# A nanobody against an Adlercreutzia DUF3791 protein

The target is a DUF3791 domain-containing protein from Adlercreutzia, or possibly one domain of it. The site is a helical surface that mixes acidic and hydrophobic side chains.

Target sequence: MGFDEEAVTDEQREACAVVVMRTMLEDWCDDTGAPFDDALDAFASSRTYELLFDFSSRQWAEGPDNLRFVWEQEKKNG

Starting nanobody: QVQLQESGGGLVQPGGSLRLSCAASGRPFSILAMSWFRQAPGKEREFVATAGVFGGGTFYADSVQGRFTVSRDNAKNTVYLQMNSLKPEDTAVYYCAIGFFGRSDSDYDYWGQGTQVTVSS

This is the structural model for those sequences.
């Protein structure tokens, strides 16, 4: 339960971010049929990835559906 | 095939330093966490340090905080552990591991064979 941001460490933020990323990519791959490693490589090159691991953004706390929405908007905007 | 190979272990006196390296081959691992664990005789394998995912941080077990520094060179698929102010309690086989992130063995998918570090007068 990492909802109290003053009590959350950077290690806990990274752990949450990794879970959010894995969950989003698994769901995206299930929907699209893409191999997981290809999806991971594509996501890791994105600005959305940079946002997720910039903990001041709080993207790590927003969950995988929000992360997917942000990534899909990035793809639209090129 | 993914293979991990640790190197740089050896015998060192208390207060001394060693630098461990672990080279990964097979595929790029720039995204994944690269971590160090250690196992002393008769003990369970324990977390030492993590170079987190790309863009992430570095994290340490309390017992090594301030003495050990983990770093990585993604171009070489290599993680390093600089160990300073070594103590006899640091004697162990040191393993590198690659996975998504965490302090548990189960968080990591790929493991090296280990390199012995012995701290003794």
């Amino acid at each position: 339960m990492g909802f109290d941001e003053e009590a959350v460490t950077d290690e806990q933020r990274e752990a949450c971010a990794v879970v959010v990323m894995r969950t989003m990519l698994e769901d995206w791959c299930d929907d699209t049929g893409a191999p997981f490693d290809d999806a991971l490589d594509a996501f890791a090159s994105s600005r959305t990835y940079e946002l997720l691991f910039d903990f001041s953004s709080r993207q790590w706390a927003e969950g995988p559906d929000n992360l997917r929405f942000v990534w899909e908007q990035e793809k639209k905007n090129g | 095939q993914v293979q991990l190979q640790e190197s740089g272990g050896g015998l060192v006196q208390p207060g001394g330093s060693l630098r461990l390296s672990c080279a990964a081959s097979g595929r790029p691992f720039s995204i994944l966490a690269m971590s160090w664990f250690r196992q002393a005789p008769g003990k369970e394998r324990e977390f030492v340090a993590t170079a987190g995912v790309f863009g992430g941080g570095t994290f340490y077990a309390d017992s090594v905080q301030g003495r050990f520094t983990v770093s990585r060179d993604n171009a070489k698929n290599t993680v390093y552990l600089q160990m300073n102010s070594l103590k006899p309690e640091d004697t162990a086989v040191y393993y590198c591991a690659i996975g998504f992130f965490g302090r548990s063995d189960s968080d990591y998918d790929y493991w090296g064979q280990g390199t012995q570090v012995t701290v003794s007068s």

Residues are numbered sequentially along each chain, without an antibody numbering scheme. All structures and effects here come from a prediction model, and real binding may differ. Each variant is built on the incumbent, the best design so far, and compared with it. Swaps are always in the binder, whose contact loops are CDR1, CDR2 and CDR3.

## CDR2 and the neighbouring loops

Is it worth putting isoleucine in place of Leu32, tyrosine in place of Phe59 and leucine in place of Phe100? Not for binding; little change is expected, and the incumbent stays. In CDR2, Tyr59 gains a hydrogen bond to the target's Glu14. In CDR3, Leu100 keeps the target's Arg22 but gives up Val18, Met21 and Phe36. CDR1 position 32 contributes little either way. Gains and losses may cancel.

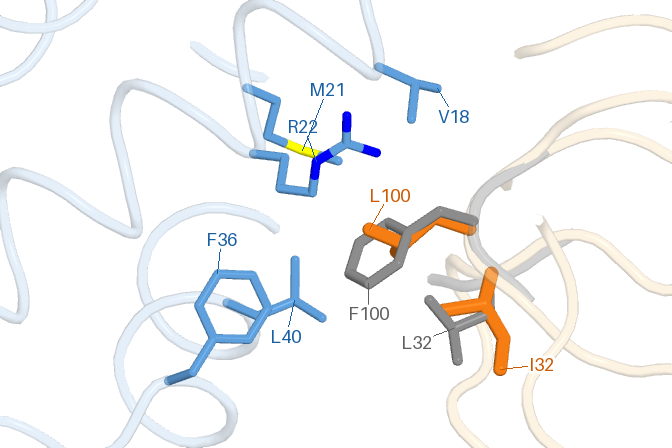
Leucine in place of Phe100 and isoleucine in place of Leu32, with old side chains gray, new ones orange and the target's Val18, Met21, Arg22, Phe36 and Leu40 blue. Dashes in these pictures mark polar contacts in a single prediction; the text counts only contacts that most of the models share.

With leucine in place of Gly52, would the binder lose its grip? Yes, its predicted grip loosens sharply. This CDR2 glycine only grazes the target's Glu14, and the variant finds no reliable pose. There may be no room for a large side chain.

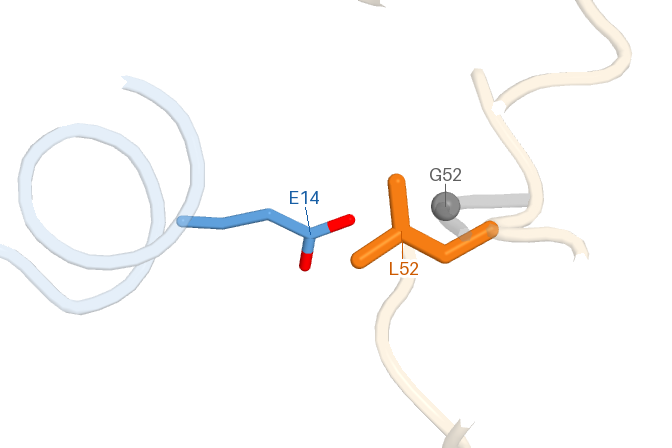
Leucine in place of Gly52, laid onto the earlier pose beside the target's Glu14.

True or false: with tyrosine in place of Leu32 and isoleucine in place of Gly56, the binder falls behind the incumbent? True, predicted binding is far weaker. The original residues just brush the target's Leu40 and Glu14, respectively, and the variant cannot be placed with confidence. Either bulkier side chain could be responsible.

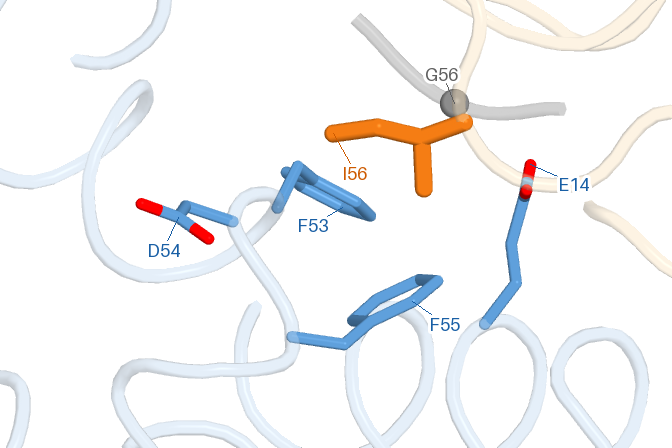
Isoleucine in place of Gly56, laid onto the earlier pose near the target's Glu14, Phe53, Asp54 and Phe55.

What about glycine in place of Phe54 and arginine in place of Gly57: worth it? Probably, yes. A gain in binding is predicted, and this variant becomes the incumbent. Position 54 gives up its packing on the target's Tyr49. Where Gly57 offered a backbone hydrogen bond, Arg57 forms a salt bridge with the target's Glu14, bonds to the backbone of Phe53 and rests on Phe55. A long, positive side chain plausibly suits this acidic and aromatic corner, though the swaps are not separated here.

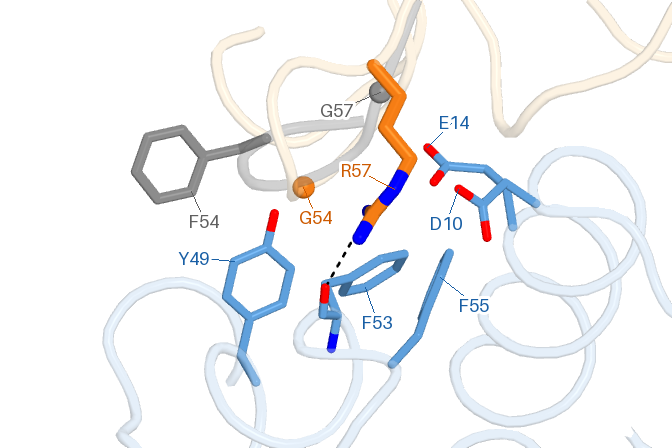
Arginine in place of Gly57 and glycine in place of Phe54, with the target's Asp10, Glu14, Tyr49, Phe53 and Phe55.

Would leucine in place of Phe59 loosen the hold? Yes, drastically in the model. Phe59 lies against the target's Asp10, Glu11 and Glu14, and with leucine no dependable pose emerges. Since tyrosine was tolerated earlier, a flat aromatic ring seems to matter.

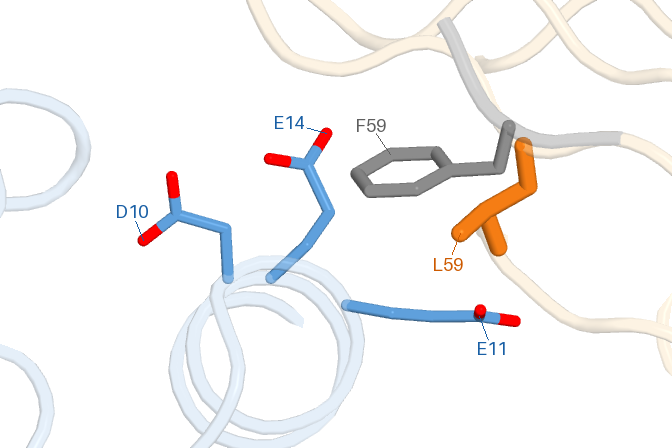
Leucine in place of Phe59, laid onto the earlier pose with the target's Asp10, Glu11 and Glu14.

True or false: phenylalanine in place of Gly54, asparagine in place of Arg57 and aspartate in place of Ser106 leave the binder weaker? True, it is expected to bind less well. Phe54 packs against the target's Tyr49 and Glu50, but Asn57 reduces the Glu14 salt bridge to a hydrogen bond. CDR3 position 106 makes no lasting contact before or after. The lost charge is a plausible cause.

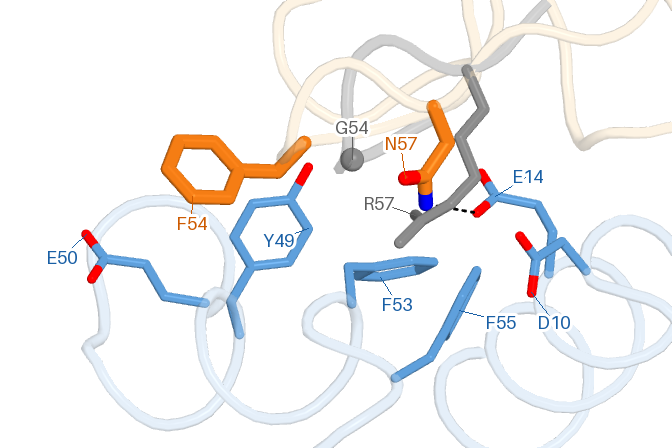
Asparagine in place of Arg57 and phenylalanine in place of Gly54, near the target's Glu14, Tyr49, Glu50 and Phe55.

## The aromatic pair in CDR3

Is tyrosine in place of Phe101 worth having? Probably not; binding is predicted to fall. Phe101 covers the target's Glu11, Glu14, Ala15 and Val18. Tyrosine adds a hydrogen bond to Glu11 but leaves Val18, while the binder's Arg57 shifts its salt bridge from the target's Glu14 to Asp10. The new bond apparently does not repay these changes.

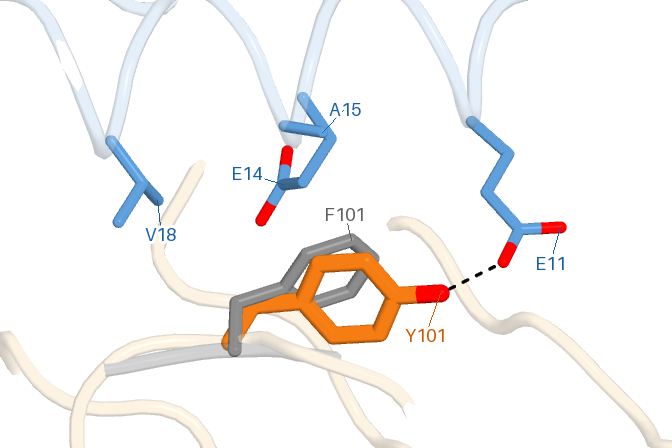
Tyrosine in place of Phe101, with the target's Glu11, Glu14, Ala15 and Val18.

If tryptophan stood in place of Phe100, would the grip slip? No, the modelled grip tightens, making this the incumbent. Both rings touch the target's Val18, Met21, Arg22 and Phe36. Contact with the target's Leu40 actually drops away, as does a salt bridge from the binder's Arg27 to the target's Asp41, so the contacts alone do not explain the gain. The broader ring may cover this largely hydrophobic patch more fully.

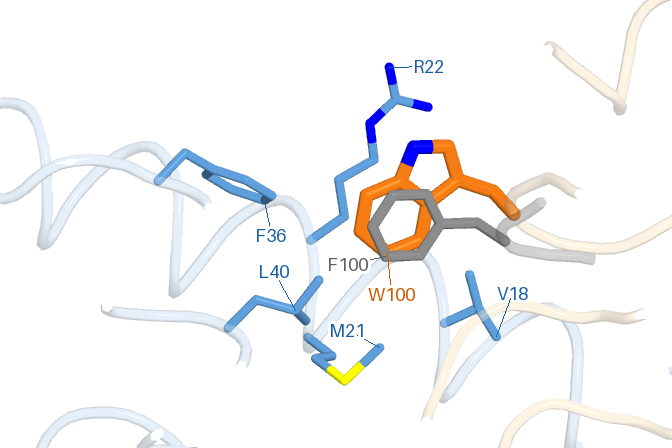
Tryptophan in place of Phe100, among the target's Val18, Met21, Arg22, Phe36 and Leu40.

True or false: with valine in place of Trp100, the binder no longer matches the incumbent? True, and the predicted loss is large. Valine reaches the target's Val18 and Arg22 but misses Met21 and Phe36. Size probably matters, although leucine, also short of those residues, was tolerated alongside other swaps.

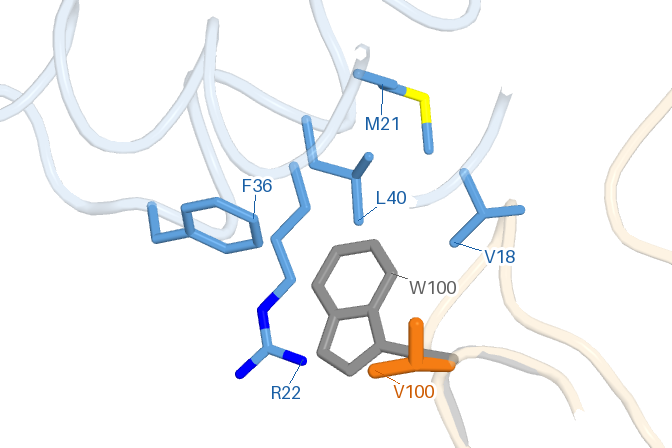
Valine in place of Trp100, with the target's Val18, Met21, Arg22, Phe36 and Leu40.

## Around the target's Glu14 and Tyr49

Are leucine in place of Ile31, asparagine in place of Val53 and aspartate in place of Ser106 worthwhile together? Probably, yes. Stronger binding is predicted, and all three pass into the new incumbent. In CDR1, Leu31 keeps the target's Met21, Leu40, Ala44 and Tyr49 and adds Phe43. Asn53 retains valine's contacts, including backbone hydrogen bonds to the target's Glu14 and Tyr49, while Asp106 stays clear. Leucine may fit its hydrophobic surroundings better, but no single swap can claim the credit.

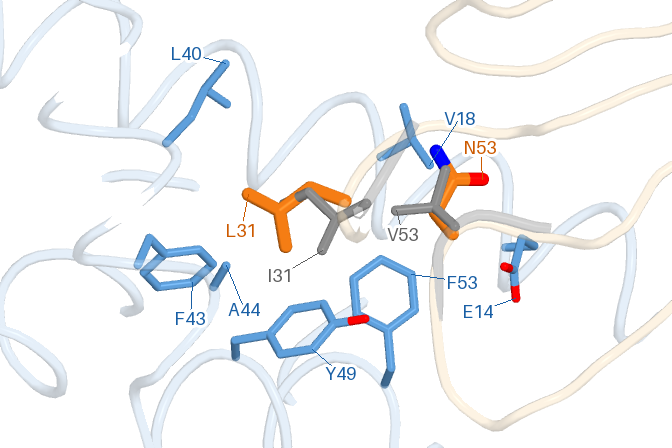
Leucine in place of Ile31 and asparagine in place of Val53, with the target's Glu14, Val18, Leu40, Phe43, Ala44, Tyr49 and Phe53.

Would aspartate in place of Gly55 cost the binder its hold? Yes, the predicted hold is much looser. Glycine only skims the target's Phe53. Aspartate packs there but brings a negative charge close to the target's Glu14, and the binder's Gly54 loses its backbone bond to that glutamate. Repulsion is a likely contributor, as is the loss of glycine's flexibility.

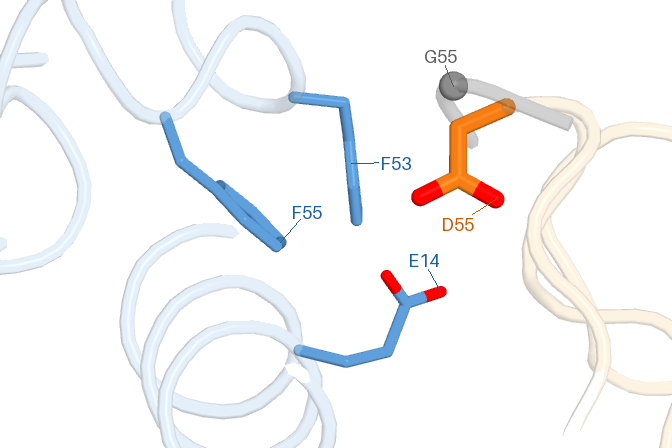
Aspartate in place of Gly55, near the target's Glu14, Phe53 and Phe55.

True or false: phenylalanine in place of both Gly54 and Gly55, with isoleucine in place of Phe101, weakens binding? True, severely so in the prediction. The new rings touch the target's Tyr49, Phe53 and Asp54, but position 54's backbone bond to Glu14 disappears, and Ile101 misses the target's Glu11. The binder's Leu31 also leaves the target's Met21 and Tyr49, suggesting that the loops sit differently.

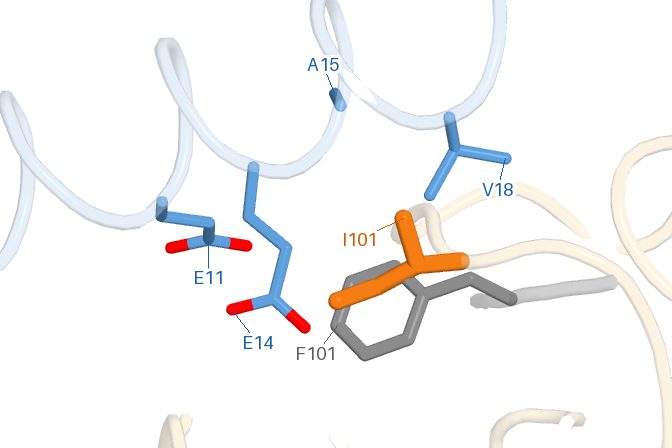
Isoleucine in place of Phe101, with the target's Glu11, Glu14, Ala15 and Val18.

Is anything gained with glutamate in place of Asp105? Not for binding; about the same result is expected, so the incumbent stands. Neither acid at this CDR3 position makes steady contact with the target.

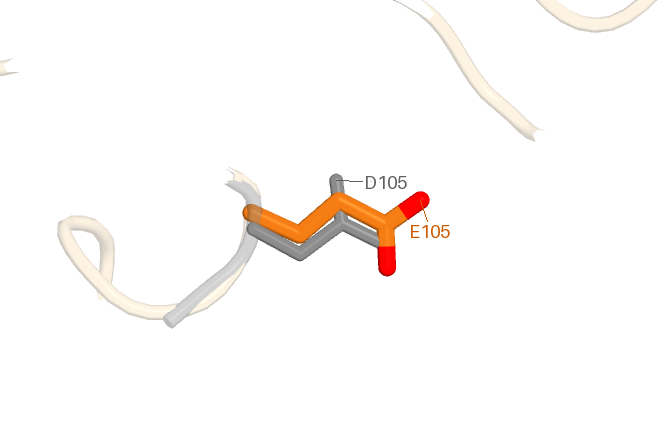
Glutamate in place of Asp105, with no target residue close enough to be drawn.

With only asparagine in place of Arg57, would the grip loosen? Yes, a looser grip is predicted. Asparagine keeps contact with the target's Phe53 backbone and Phe55, but loses Asp10 and offers Glu14 only a hydrogen bond. The binder's Gly54 also lets go of that glutamate. This isolated swap suggests that arginine's charge and reach both count.

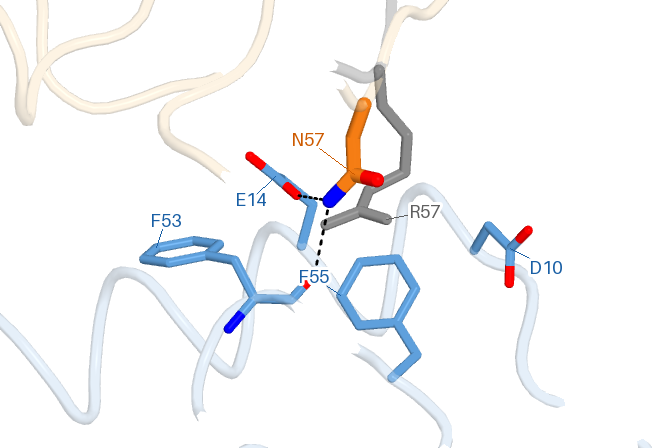
Asparagine in place of Arg57, with the target's Asp10, Glu14, Phe53 and Phe55.

True or false: tyrosine in place of Asn53 leaves the binder behind the incumbent? True, far behind in predicted binding. The ring reaches the target's Met21 and Tyr49, just as the binder's Leu31 loses both. Backbone bonds from position 53 to the target's Tyr49 and from Gly54 to its Glu14 also vanish. Tyrosine probably crowds a space that accommodates valine or asparagine.

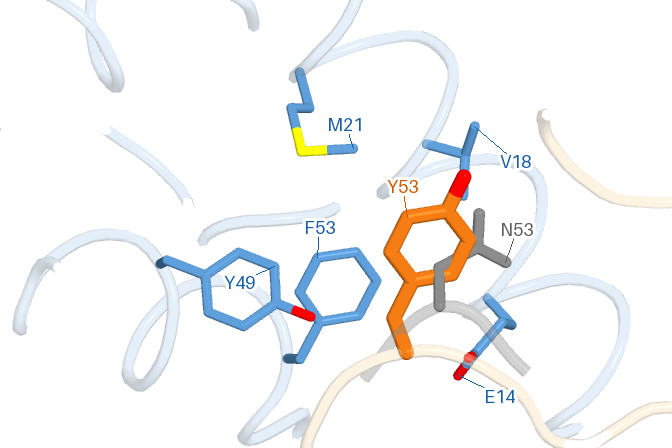
Tyrosine in place of Asn53, among the target's Glu14, Val18, Met21, Tyr49 and Phe53.

## CDR1 and the acidic edge

Is isoleucine in place of Pro28 worth a try? Probably, yes. Binding is predicted to improve, and the variant becomes the incumbent. Proline only grazes the target's Asp41, and isoleucine makes no steady contact. However, the binder's Arg27 trades its salt bridge with the target's Asp37 for bridges with Asp38 and Asp41, while the binder's Phe29 settles against that Asp37. Removing proline's rigid ring may let the loop reposition.

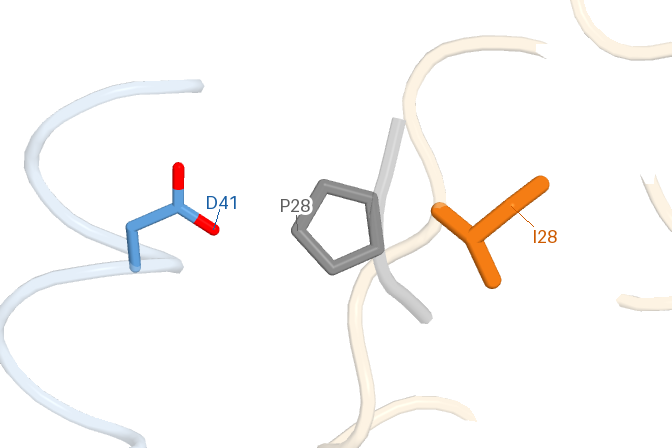
Isoleucine in place of Pro28, near the target's Asp41.

Would histidine in place of Phe29, phenylalanine in place of Leu31 and lysine in place of Gly54 loosen the grip? Yes, by a wide margin in the model. His29 adds a hydrogen bond to the target's Asp41, but Phe31 loses Met21. Lys54 bonds to the target's Ala44 and Tyr49 instead of Glu14, and the binder's Asn53 loses its contacts with the target's Val18 and Tyr49. Added bulk may disturb the fit, though the blame cannot be assigned.

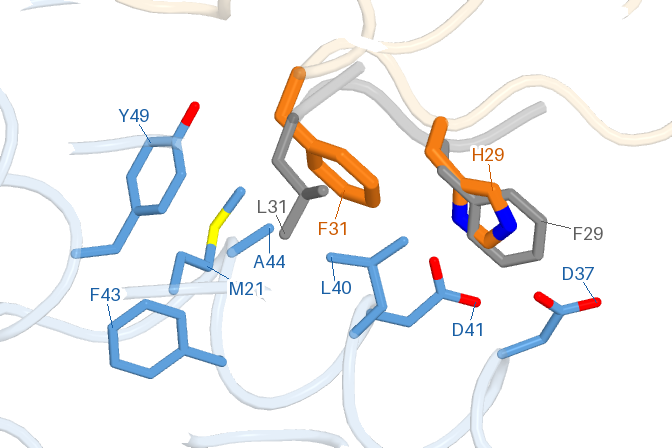
Phenylalanine in place of Leu31 and histidine in place of Phe29, near the target's Met21, Asp37, Leu40, Asp41, Ala44 and Tyr49.

## The interface as a whole

The best design carries Ile28, Leu31, Asn53, Gly54, Arg57, Trp100 and Asp106. It is predicted to bind far better than the starting nanobody, with a confidently modelled interface.

Final nanobody: QVQLQESGGGLVQPGGSLRLSCAASGRIFSLLAMSWFRQAPGKEREFVATAGNGGGRTFYADSVQGRFTVSRDNAKNTVYLQMNSLKPEDTAVYYCAIGWFGRSDDDYDYWGQGTQVTVSS

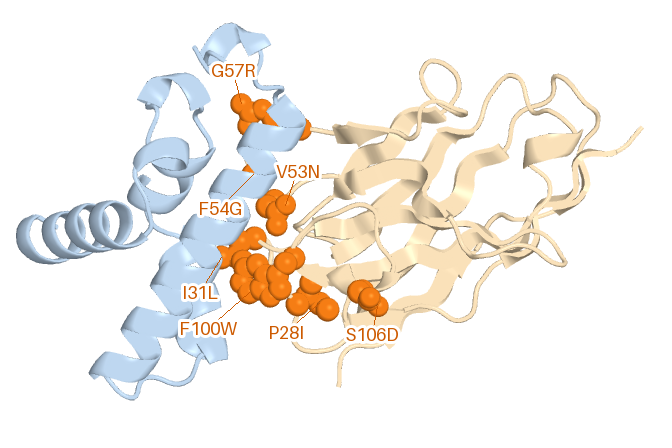
The final complex, with the target pale blue, the binder pale orange and side chains that differ from the start as orange spheres.

The predictions favor a hydrophobic centre bordered by positive charge. The binder's Trp100 covers the target's Val18, Met21, Arg22, Phe36 and Leu40, with Leu31 and Phe29 packing alongside. Phenylalanine suits binder position 101, and an aromatic ring suits 59. Arginines meet the target's acids: Arg57 pairs with Asp10 and Glu14, Arg103 with Glu11, and Arg27 with Asp38 and Asp41, apparently helped by replacing the binder's Pro28.

The predictions also favor a compact CDR2, with glycine at 52 and 55, probably at 54 and 56 too, and a small residue at 53. They argue against bulk in that turn, an acidic side chain beside the target's Glu14, and shrinking the aromatic residues at binder positions 59 and 100.